The target is the acyl-coenzyme A thioesterase PaaI from Sphingorhabdus sp. SMR4y. Its binding site combines a helical region near the N-terminus with a neighbouring strand and loops, presenting both hydrophobic and charged side chains. The binder is a nanobody (VHH).

Target sequence: MTDTIPDNLAKLIEADQAPLERLGITFVRAEPGIVILAMTVEDSMTNSHGNCHGGFLFALADTAFAYVLADESRPPATLQASISFTSAARLGETVKAMASISRSGRRAGFAEVRLNGADDRLIAHFQGAGIR

Starting nanobody: QVQLQESGGGLVQAGGSLRLSCTVSGRDEFINALGWFRQAAGKGREFVAAMNLVINKAYHTDSVKGRFTISKDSAKNTMYLQMNSLKPEDTAVYYCAHSNRPGGVSDESRYINWGQGTQVTVSS

Here is the predicted structure of the unmutated complex.
Amino acid sequence: MTDTIPDNLAKLIEADQAPLERLGITFVRAEPGIVILAMTVEDSMTNSHGNCHGGFLFALADTAFAYVLADESRPPATLQASISFTSAARLGETVKAMASISRSGRRAGFAEVRLNGADDRLIAHFQGAGIR
Amino acid sequence: QVQLQESGGGLVQAGGSLRLSCTVSGRDEFINALGWFRQAAGKGREFVAAMNLVINKAYHTDSVKGRFTISKDSAKNTMYLQMNSLKPEDTAVYYCAHSNRPGGVSDESRYINWGQGTQVTVSS
């Protein structure tokens, strides 16, 4: 089987089950310093053009952000985050969010999340700061 | 691609025990859930037991609770179904299956890769 998710992260994920289920978020990788989540764009997430609303992409990225900063400590509360959208994510497309730590200190954590669609097309780039 | 192979099926008398194995191979992203389903002749496929591998929790349908125990050995890439106190109504083809979603483990439609099945026959 794949790598074991650390106990403190598993407890956080267990507490998050309702939002994870609502968004259909799945786990691709969960290792120290790297979290990769996936979400498939469903009808309920799309605008009139069949494109995923940016709010759902933000929620996916923010989830990966929280988990990558939680591997050895409590997850930070999101203080500030921004997202830049570079391509549309379409109905039925699976978006992968790869979070990596930029800087993790005792009071603040910083991480980036890249969101990629089919053929590794860049959908969005997220950066955030969290306060512990 | 994730591939699943069941083993351990066979013929057993009522009251007996069997241990089914499901060996997982192929390219691995993290496997979010693994489940056991069964199909008796002339019936639909029904949920038996599953593990949410993200939070490491097991689930069993009511009719097998206390008799069947799902478990895993991560080092061997294998999921097990220990079946005790077997009854003739447990006679079925048993399938293991993989889901990339951690929740809704009893929902057959969540499972995307299936093994070929192993026959379990319980004689009275």

All structures and binding effects here are model predictions, and experiments might show otherwise. Numbering is sequential along each chain, rather than by an antibody scheme.

Initially, the binder's CDR1 loop lies against target Phe27 and Val28, CDR2 meets target Ile13 and Glu14, and CDR3 reaches target Glu21. Every replacement is made in the binder, starting from the baseline, meaning the best design so far.

## Design 1: Lys57→Ile + Arg110→Lys

Binder Lys57 and Arg110 form salt bridges with target Glu14 and Glu21, respectively. The predicted interaction suffers when both are replaced, and the starting design remains the baseline.

Isoleucine packs against Glu14 without pairing its charge, while the new lysine scarcely reaches Glu21. Losing the bridges probably explains the decline, though their shares cannot be separated.

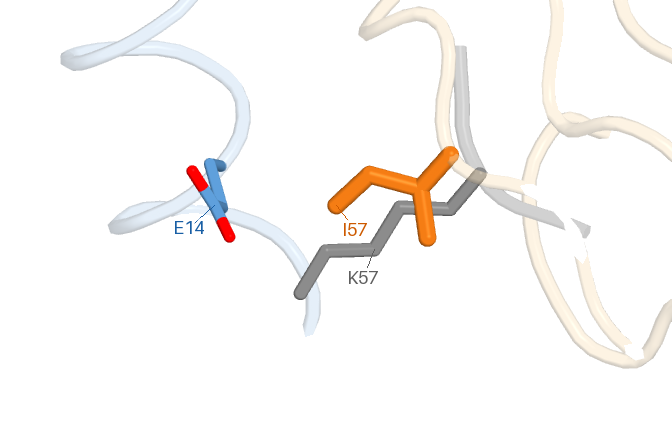
Lys57→Ile beside target Glu14, with the old side chain gray, the new one orange and the target residue blue. Throughout, dashed lines are the polar contacts of just the one model drawn; the discussion ignores those that don't recur across predictions.

## Design 2: Ile31→Tyr

Ile31, in CDR1, has no lasting contact with the target. Swapping in tyrosine is predicted to leave a far weaker binder.

No reliable binding geometry emerges, so contacts cannot explain the loss. The larger ring may disturb the loop that positions its neighbours.

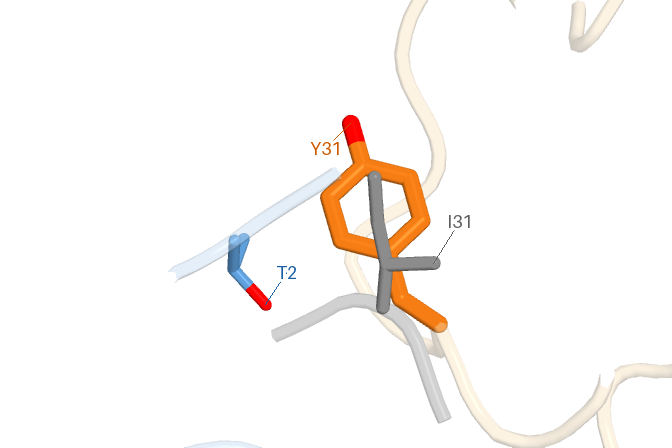
Ile31→Tyr, shown with target Thr2.

## Design 3: Ile55→Gln + Gly104→Arg

Consider replacing Ile55, which rests against target Ile13 and Glu14, together with CDR3's Gly104, which has no steady partner. Predicted affinity falls far below the baseline.

The variant cannot be placed with confidence. Glutamine may suit the hydrophobic contact poorly, or arginine may strain CDR3.

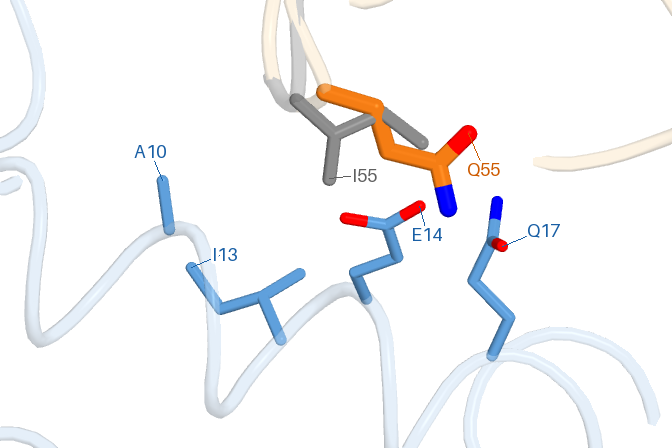
Ile55→Gln overlaid on the baseline pose, with target Ala10, Ile13, Glu14 and Gln17.

## Design 4: Asn32→Gly

Asn32, in CDR1, touches target Phe27 and hydrogen-bonds to its backbone. In modelled binding, glycine is neither a clear gain nor a loss, and asparagine stays.

Those contacts disappear, but binder Ile31 now bonds backbone to backbone with target Phe27 and packs against it and Val28. The neighbour appears to compensate.

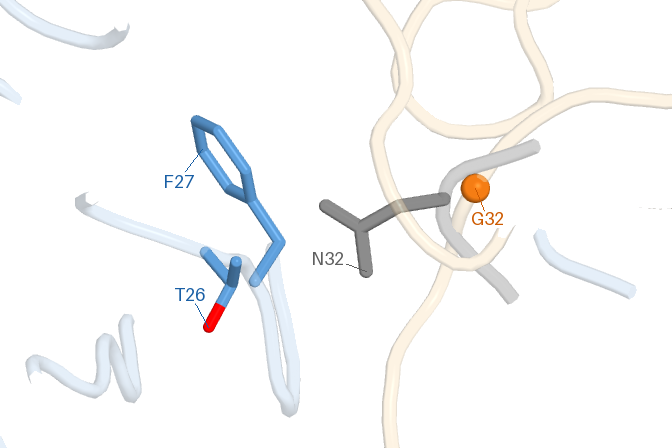
Asn32→Gly beside target Thr26 and Phe27.

## Design 5: Ile55→Arg

Here Ile55 alone changes, at its contact with the target's helical Ile13 and Glu14. The computed effect on binding is strongly negative.

Arginine forms a salt bridge with Glu14, but the binder shifts, losing packing against target Phe27 and Val28. The new charge pair apparently cannot repay the poorer fit.

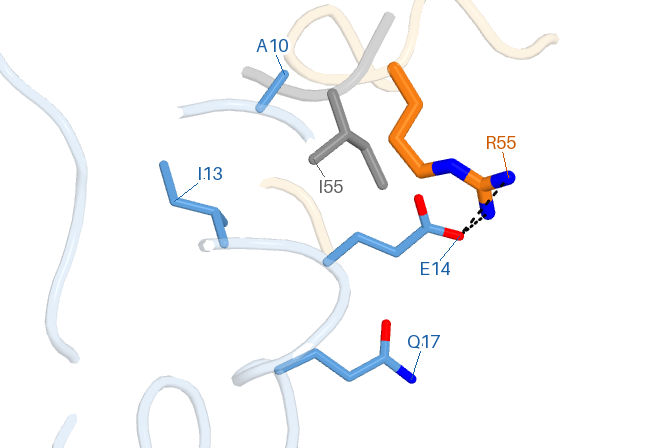
Ile55→Arg among target Ala10, Ile13, Glu14 and Gln17.

## Design 6: Phe30→Gln

Phe30, in CDR1, contacts target Thr2, Ile5, Phe27 and Val28, and shares a backbone hydrogen bond with Val28. The predicted interaction is essentially unaffected by glutamine, which is not adopted.

Glutamine still touches Val28 and hydrogen-bonds to target Thr26, while binder Asn100 gains packing against Thr26. These additions plausibly offset the missing ring.

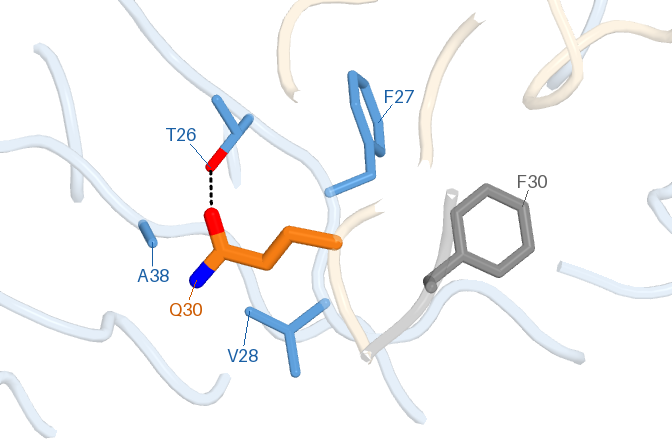
Phe30→Gln with target Thr26, Phe27, Val28 and Ala38, the old binder overlaid on the new pose.

## Design 7: Phe30→His

The same phenylalanine, spanning the target's N-terminus and strand, now gives way to a smaller, more polar ring. The swap is expected to leave a weaker binder.

Histidine only grazes target Val28 and Lys96. Unlike glutamine, it seems to surrender packing without earning a hydrogen bond.

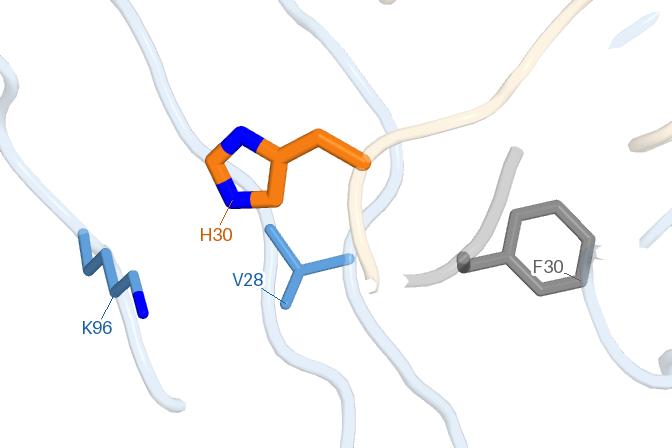
Phe30→His with target Val28 and Lys96, the old binder overlaid on the new pose.

## Design 8: Leu34→Tyr

Consider tyrosine at Leu34, a CDR1 position with no steady target contact. Predicted affinity is raised, and this design becomes the baseline.

Tyrosine finds no lasting partner either, and binder Arg101 loses its hydrogen bond to the backbone of target Glu21. The contacts do not explain the gain; better internal support for the loops is one possibility.

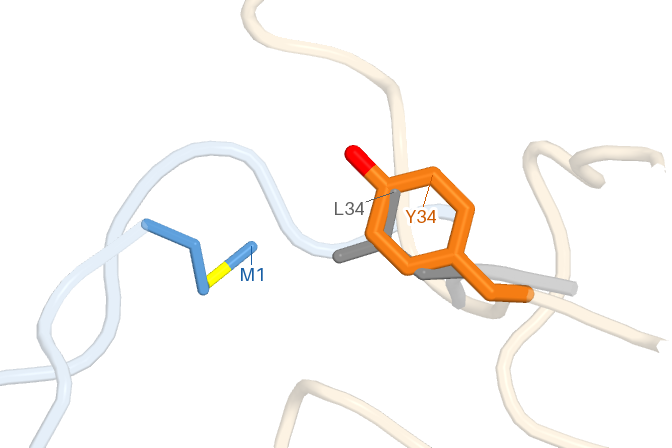
Leu34→Tyr, shown with target Met1.

## Design 9: Arg101→His

In this baseline, CDR3's Arg101 packs against target Glu21 and Gly24 and forms salt bridges with Glu21 and Glu42. For predicted binding, histidine is a step backward.

Only the Gly24 contact survives. Shorter and mostly uncharged, histidine is probably a poor partner for these carboxylates.

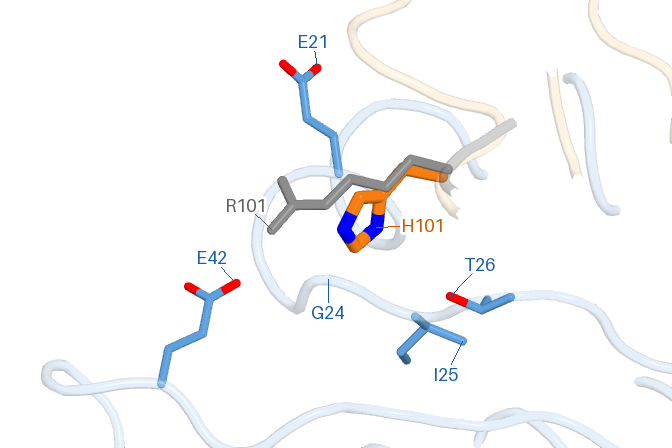
Arg101→His with target Glu21, Gly24, Ile25, Thr26 and Glu42.

## Design 10: Glu29→Leu

Glu29, in CDR1, touches target Val28 and forms a salt bridge with target Lys96. The modelled effect of leucine on binding is negative.

Leucine holds neither partner, and binder Phe30 also loses packing. The charge pair may help seat this end of the loop.

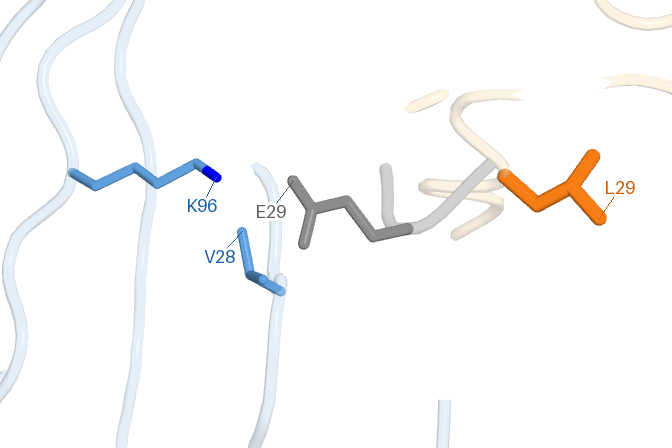
Glu29→Leu beside target Val28 and Lys96.

## Design 11: Asn100→His + Pro102→Val

In CDR3, the backbone of Asn100 hydrogen-bonds to target Thr26, and Pro102 rests on target Phe27. The predicted interaction benefits from the paired replacement, and both join Tyr34 in the baseline.

Histidine preserves the Thr26 bond. Valine packs against target Leu20, Ile25 and Phe27, and its backbone bonds to target Gln17 and the backbone of Ile25. Replacing proline frees an amide hydrogen for such bonding, a plausible contribution, although neither replacement is tested alone. Elsewhere, binder Arg110 gains a salt bridge with target Glu42, while binder Asp107 approaches the like-charged target Glu21.

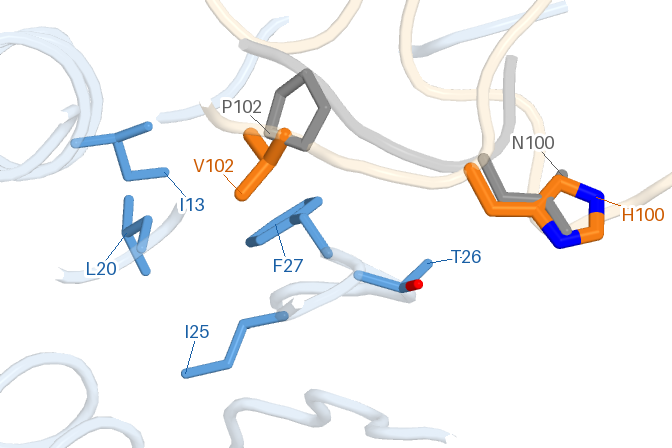
Asn100→His + Pro102→Val with target Ile13, Leu20, Ile25, Thr26 and Phe27.

## Design 12: Asn52→Tyr

Asn52, in CDR2, just brushes target Gln17. Introducing tyrosine is predicted to make a much weaker binder.

The ring packs against Gln17, but binder Val102 loses its backbone bond to target Ile25, and binder Asn32 its packing on target Phe27. The added bulk may pry these contacts apart.

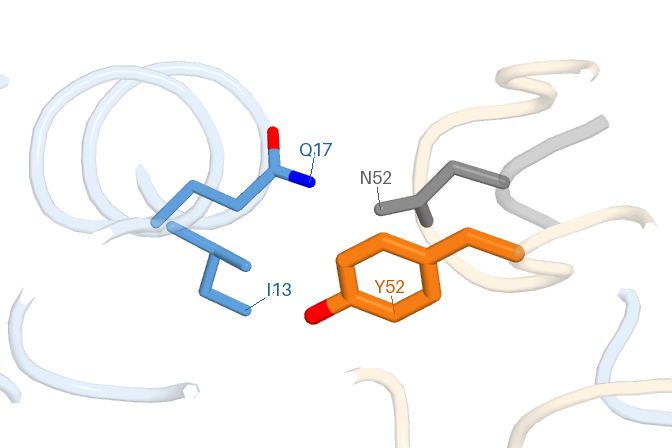
Asn52→Tyr beside target Ile13 and Gln17.

## Design 13: Lys57→Asn + Arg101→Glu

Consider replacing both Lys57, paired with target Glu14, and Arg101, which touches target Gly24 and pairs with Glu42. Computed affinity is sharply lowered.

No dependable pose is found. Removing one positive charge and reversing another probably suits this acidic surface badly, though neither change can be singled out.

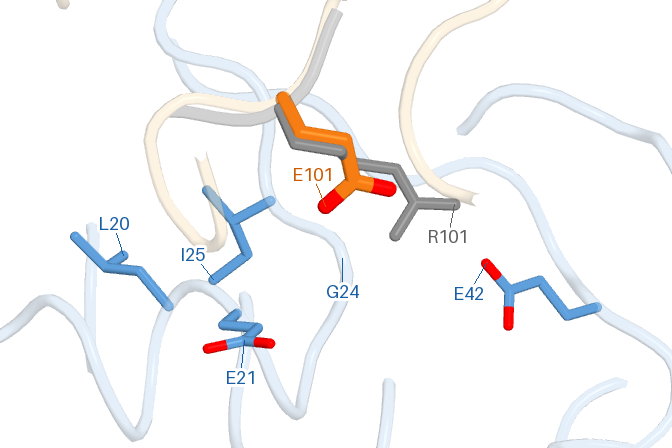
Arg101→Glu overlaid on the baseline pose, with target Leu20, Glu21, Gly24, Ile25 and Glu42.

## Design 14: Asn32→Asp + Lys57→Ala

Binder Asn32 bonds to the backbone of target Phe27, while Lys57 bridges to target Glu14. In predicted binding, this design is a large step backward.

Its placement is uncertain. Aspartate lacks asparagine's side-chain hydrogen-bond donor, and alanine cannot form a salt bridge, so either or both could be responsible.

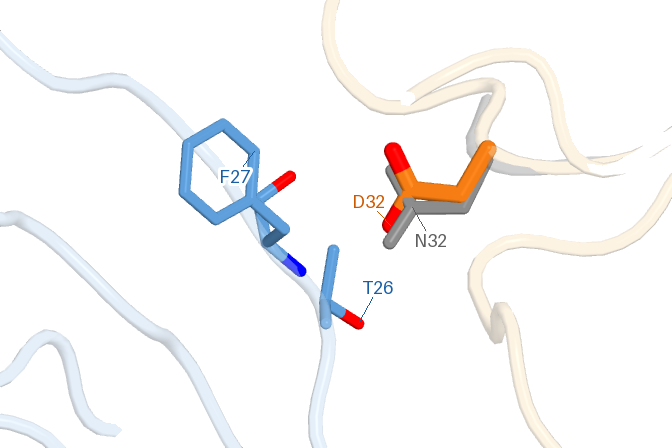
Asn32→Asp overlaid on the baseline pose, with target Thr26 and Phe27.

## Design 15: Val54→Thr

Val54, in CDR2, lies against target Phe27; threonine keeps its shape but exchanges a methyl for a hydroxyl. The predicted effect on binding is strongly negative.

Threonine touches target Ile13 and Phe27, while binder His100 loses its bond to target Thr26. Burying a hydroxyl among hydrophobic side chains likely costs hydration without compensation.

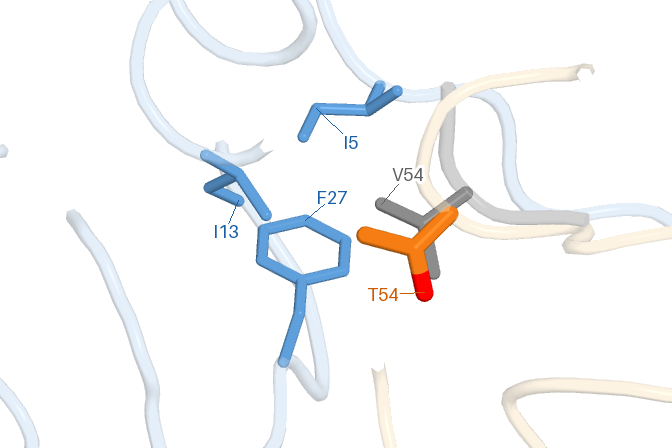
Val54→Thr among target Ile5, Ile13 and Phe27.

## Design 16: Tyr59→His

Tyr59, in CDR2, makes only glancing contact with target Gln17. The modelled interaction is practically unaffected by histidine, and tyrosine is retained.

Histidine has no steady partner, suggesting that this peripheral position contributes little.

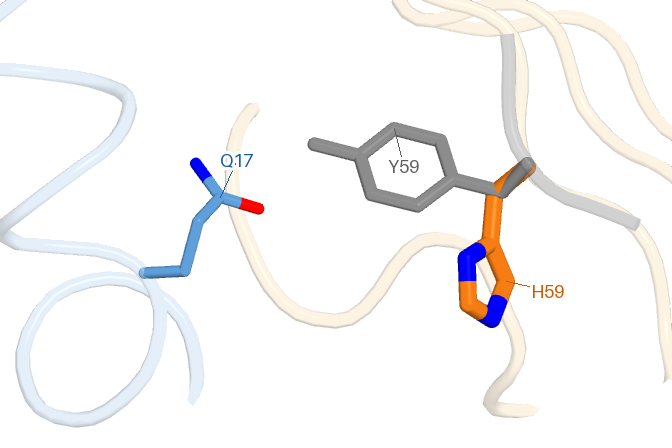
Tyr59→His near target Gln17.

## Design 17: Gly103→Ala

Consider adding a methyl group to CDR3's Gly103, which skims target Gln17, Leu20, Glu21 and Ile25. Predicted affinity is raised, and alanine enters the baseline.

Alanine packs against Gln17, Leu20 and Glu21. It probably fills a small gap beside the target helix, and may also stiffen the loop.

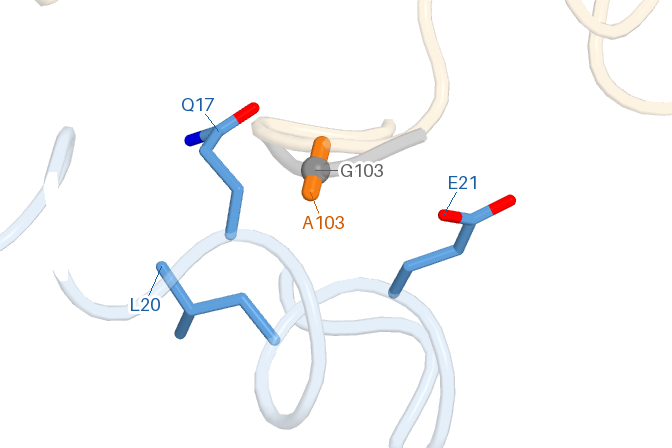
Gly103→Ala beside target Gln17, Leu20 and Glu21.

## Design 18: Ser106→Thr

Ser106, in CDR3, has no lasting target contact. In expected binding, threonine is neither an appreciable gain nor a loss, so serine stays.

Threonine also remains unengaged. Binder Arg110 loses its bridge to target Glu42, suggesting that this pairing is dispensable here.

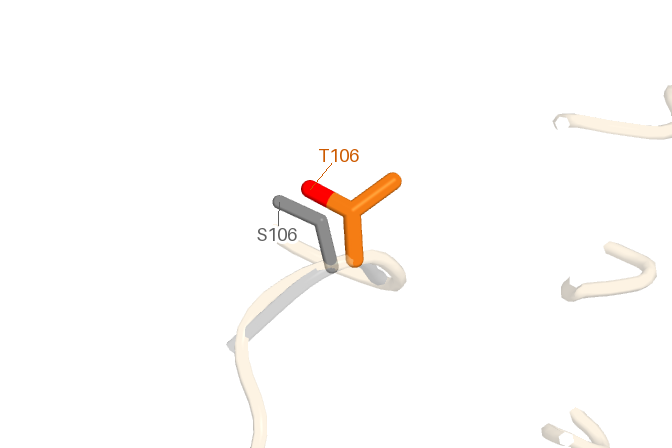
Ser106→Thr, with no target residue near enough to be drawn.

## What the target favors

The best design overall is Design 17, carrying Leu34→Tyr + Asn100→His + Pro102→Val + Gly103→Ala. Its predicted binding is far better than the starting nanobody's, and its interface is modelled with confidence.

Final sequence: QVQLQESGGGLVQAGGSLRLSCTVSGRDEFINAYGWFRQAAGKGREFVAAMNLVINKAYHTDSVKGRFTISKDSAKNTMYLQMNSLKPEDTAVYYCAHSHRVAGVSDESRYINWGQGTQVTVSS

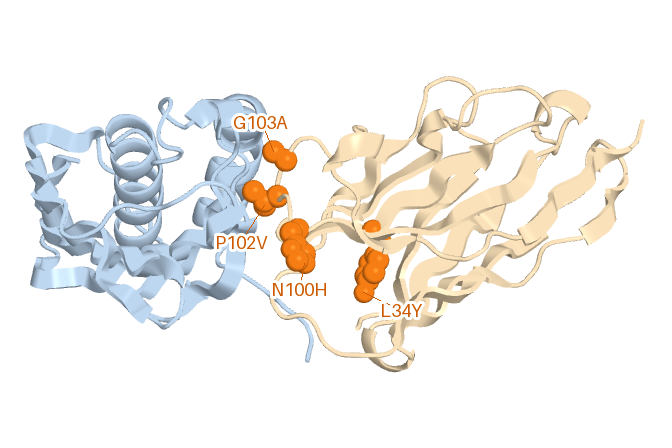
The final complex, with the target pale blue, the binder pale orange and side chains that differ from the start as orange spheres.

The predictions favor a centre of compact hydrophobic side chains. Binder Val54 and Val102 meet target Phe27, while binder Ile55 and Ala103 fit the helical surface. Backbone hydrogen bonds from binder His100 and Val102, favored as a pair, tie CDR3 to target Gln17, Ile25 and Thr26. Tyrosine is preferred at binder position 34, apparently for indirect reasons.

Around this centre, they favor complementary charges: binder Glu29 against target Lys96, binder Arg101 against target Glu42, and probably binder Lys57 against target Glu14, although that lysine is never replaced alone. Along the target strand there is some latitude. Binder position 30 accepts phenylalanine or glutamine, and position 32 asparagine or glycine, seemingly because other contacts compensate.

The predictions disfavor polar or charged replacements at binder positions 54 and 55, bulky rings at 31 and 52, histidine at 30, and loss of charge at 29 or 101.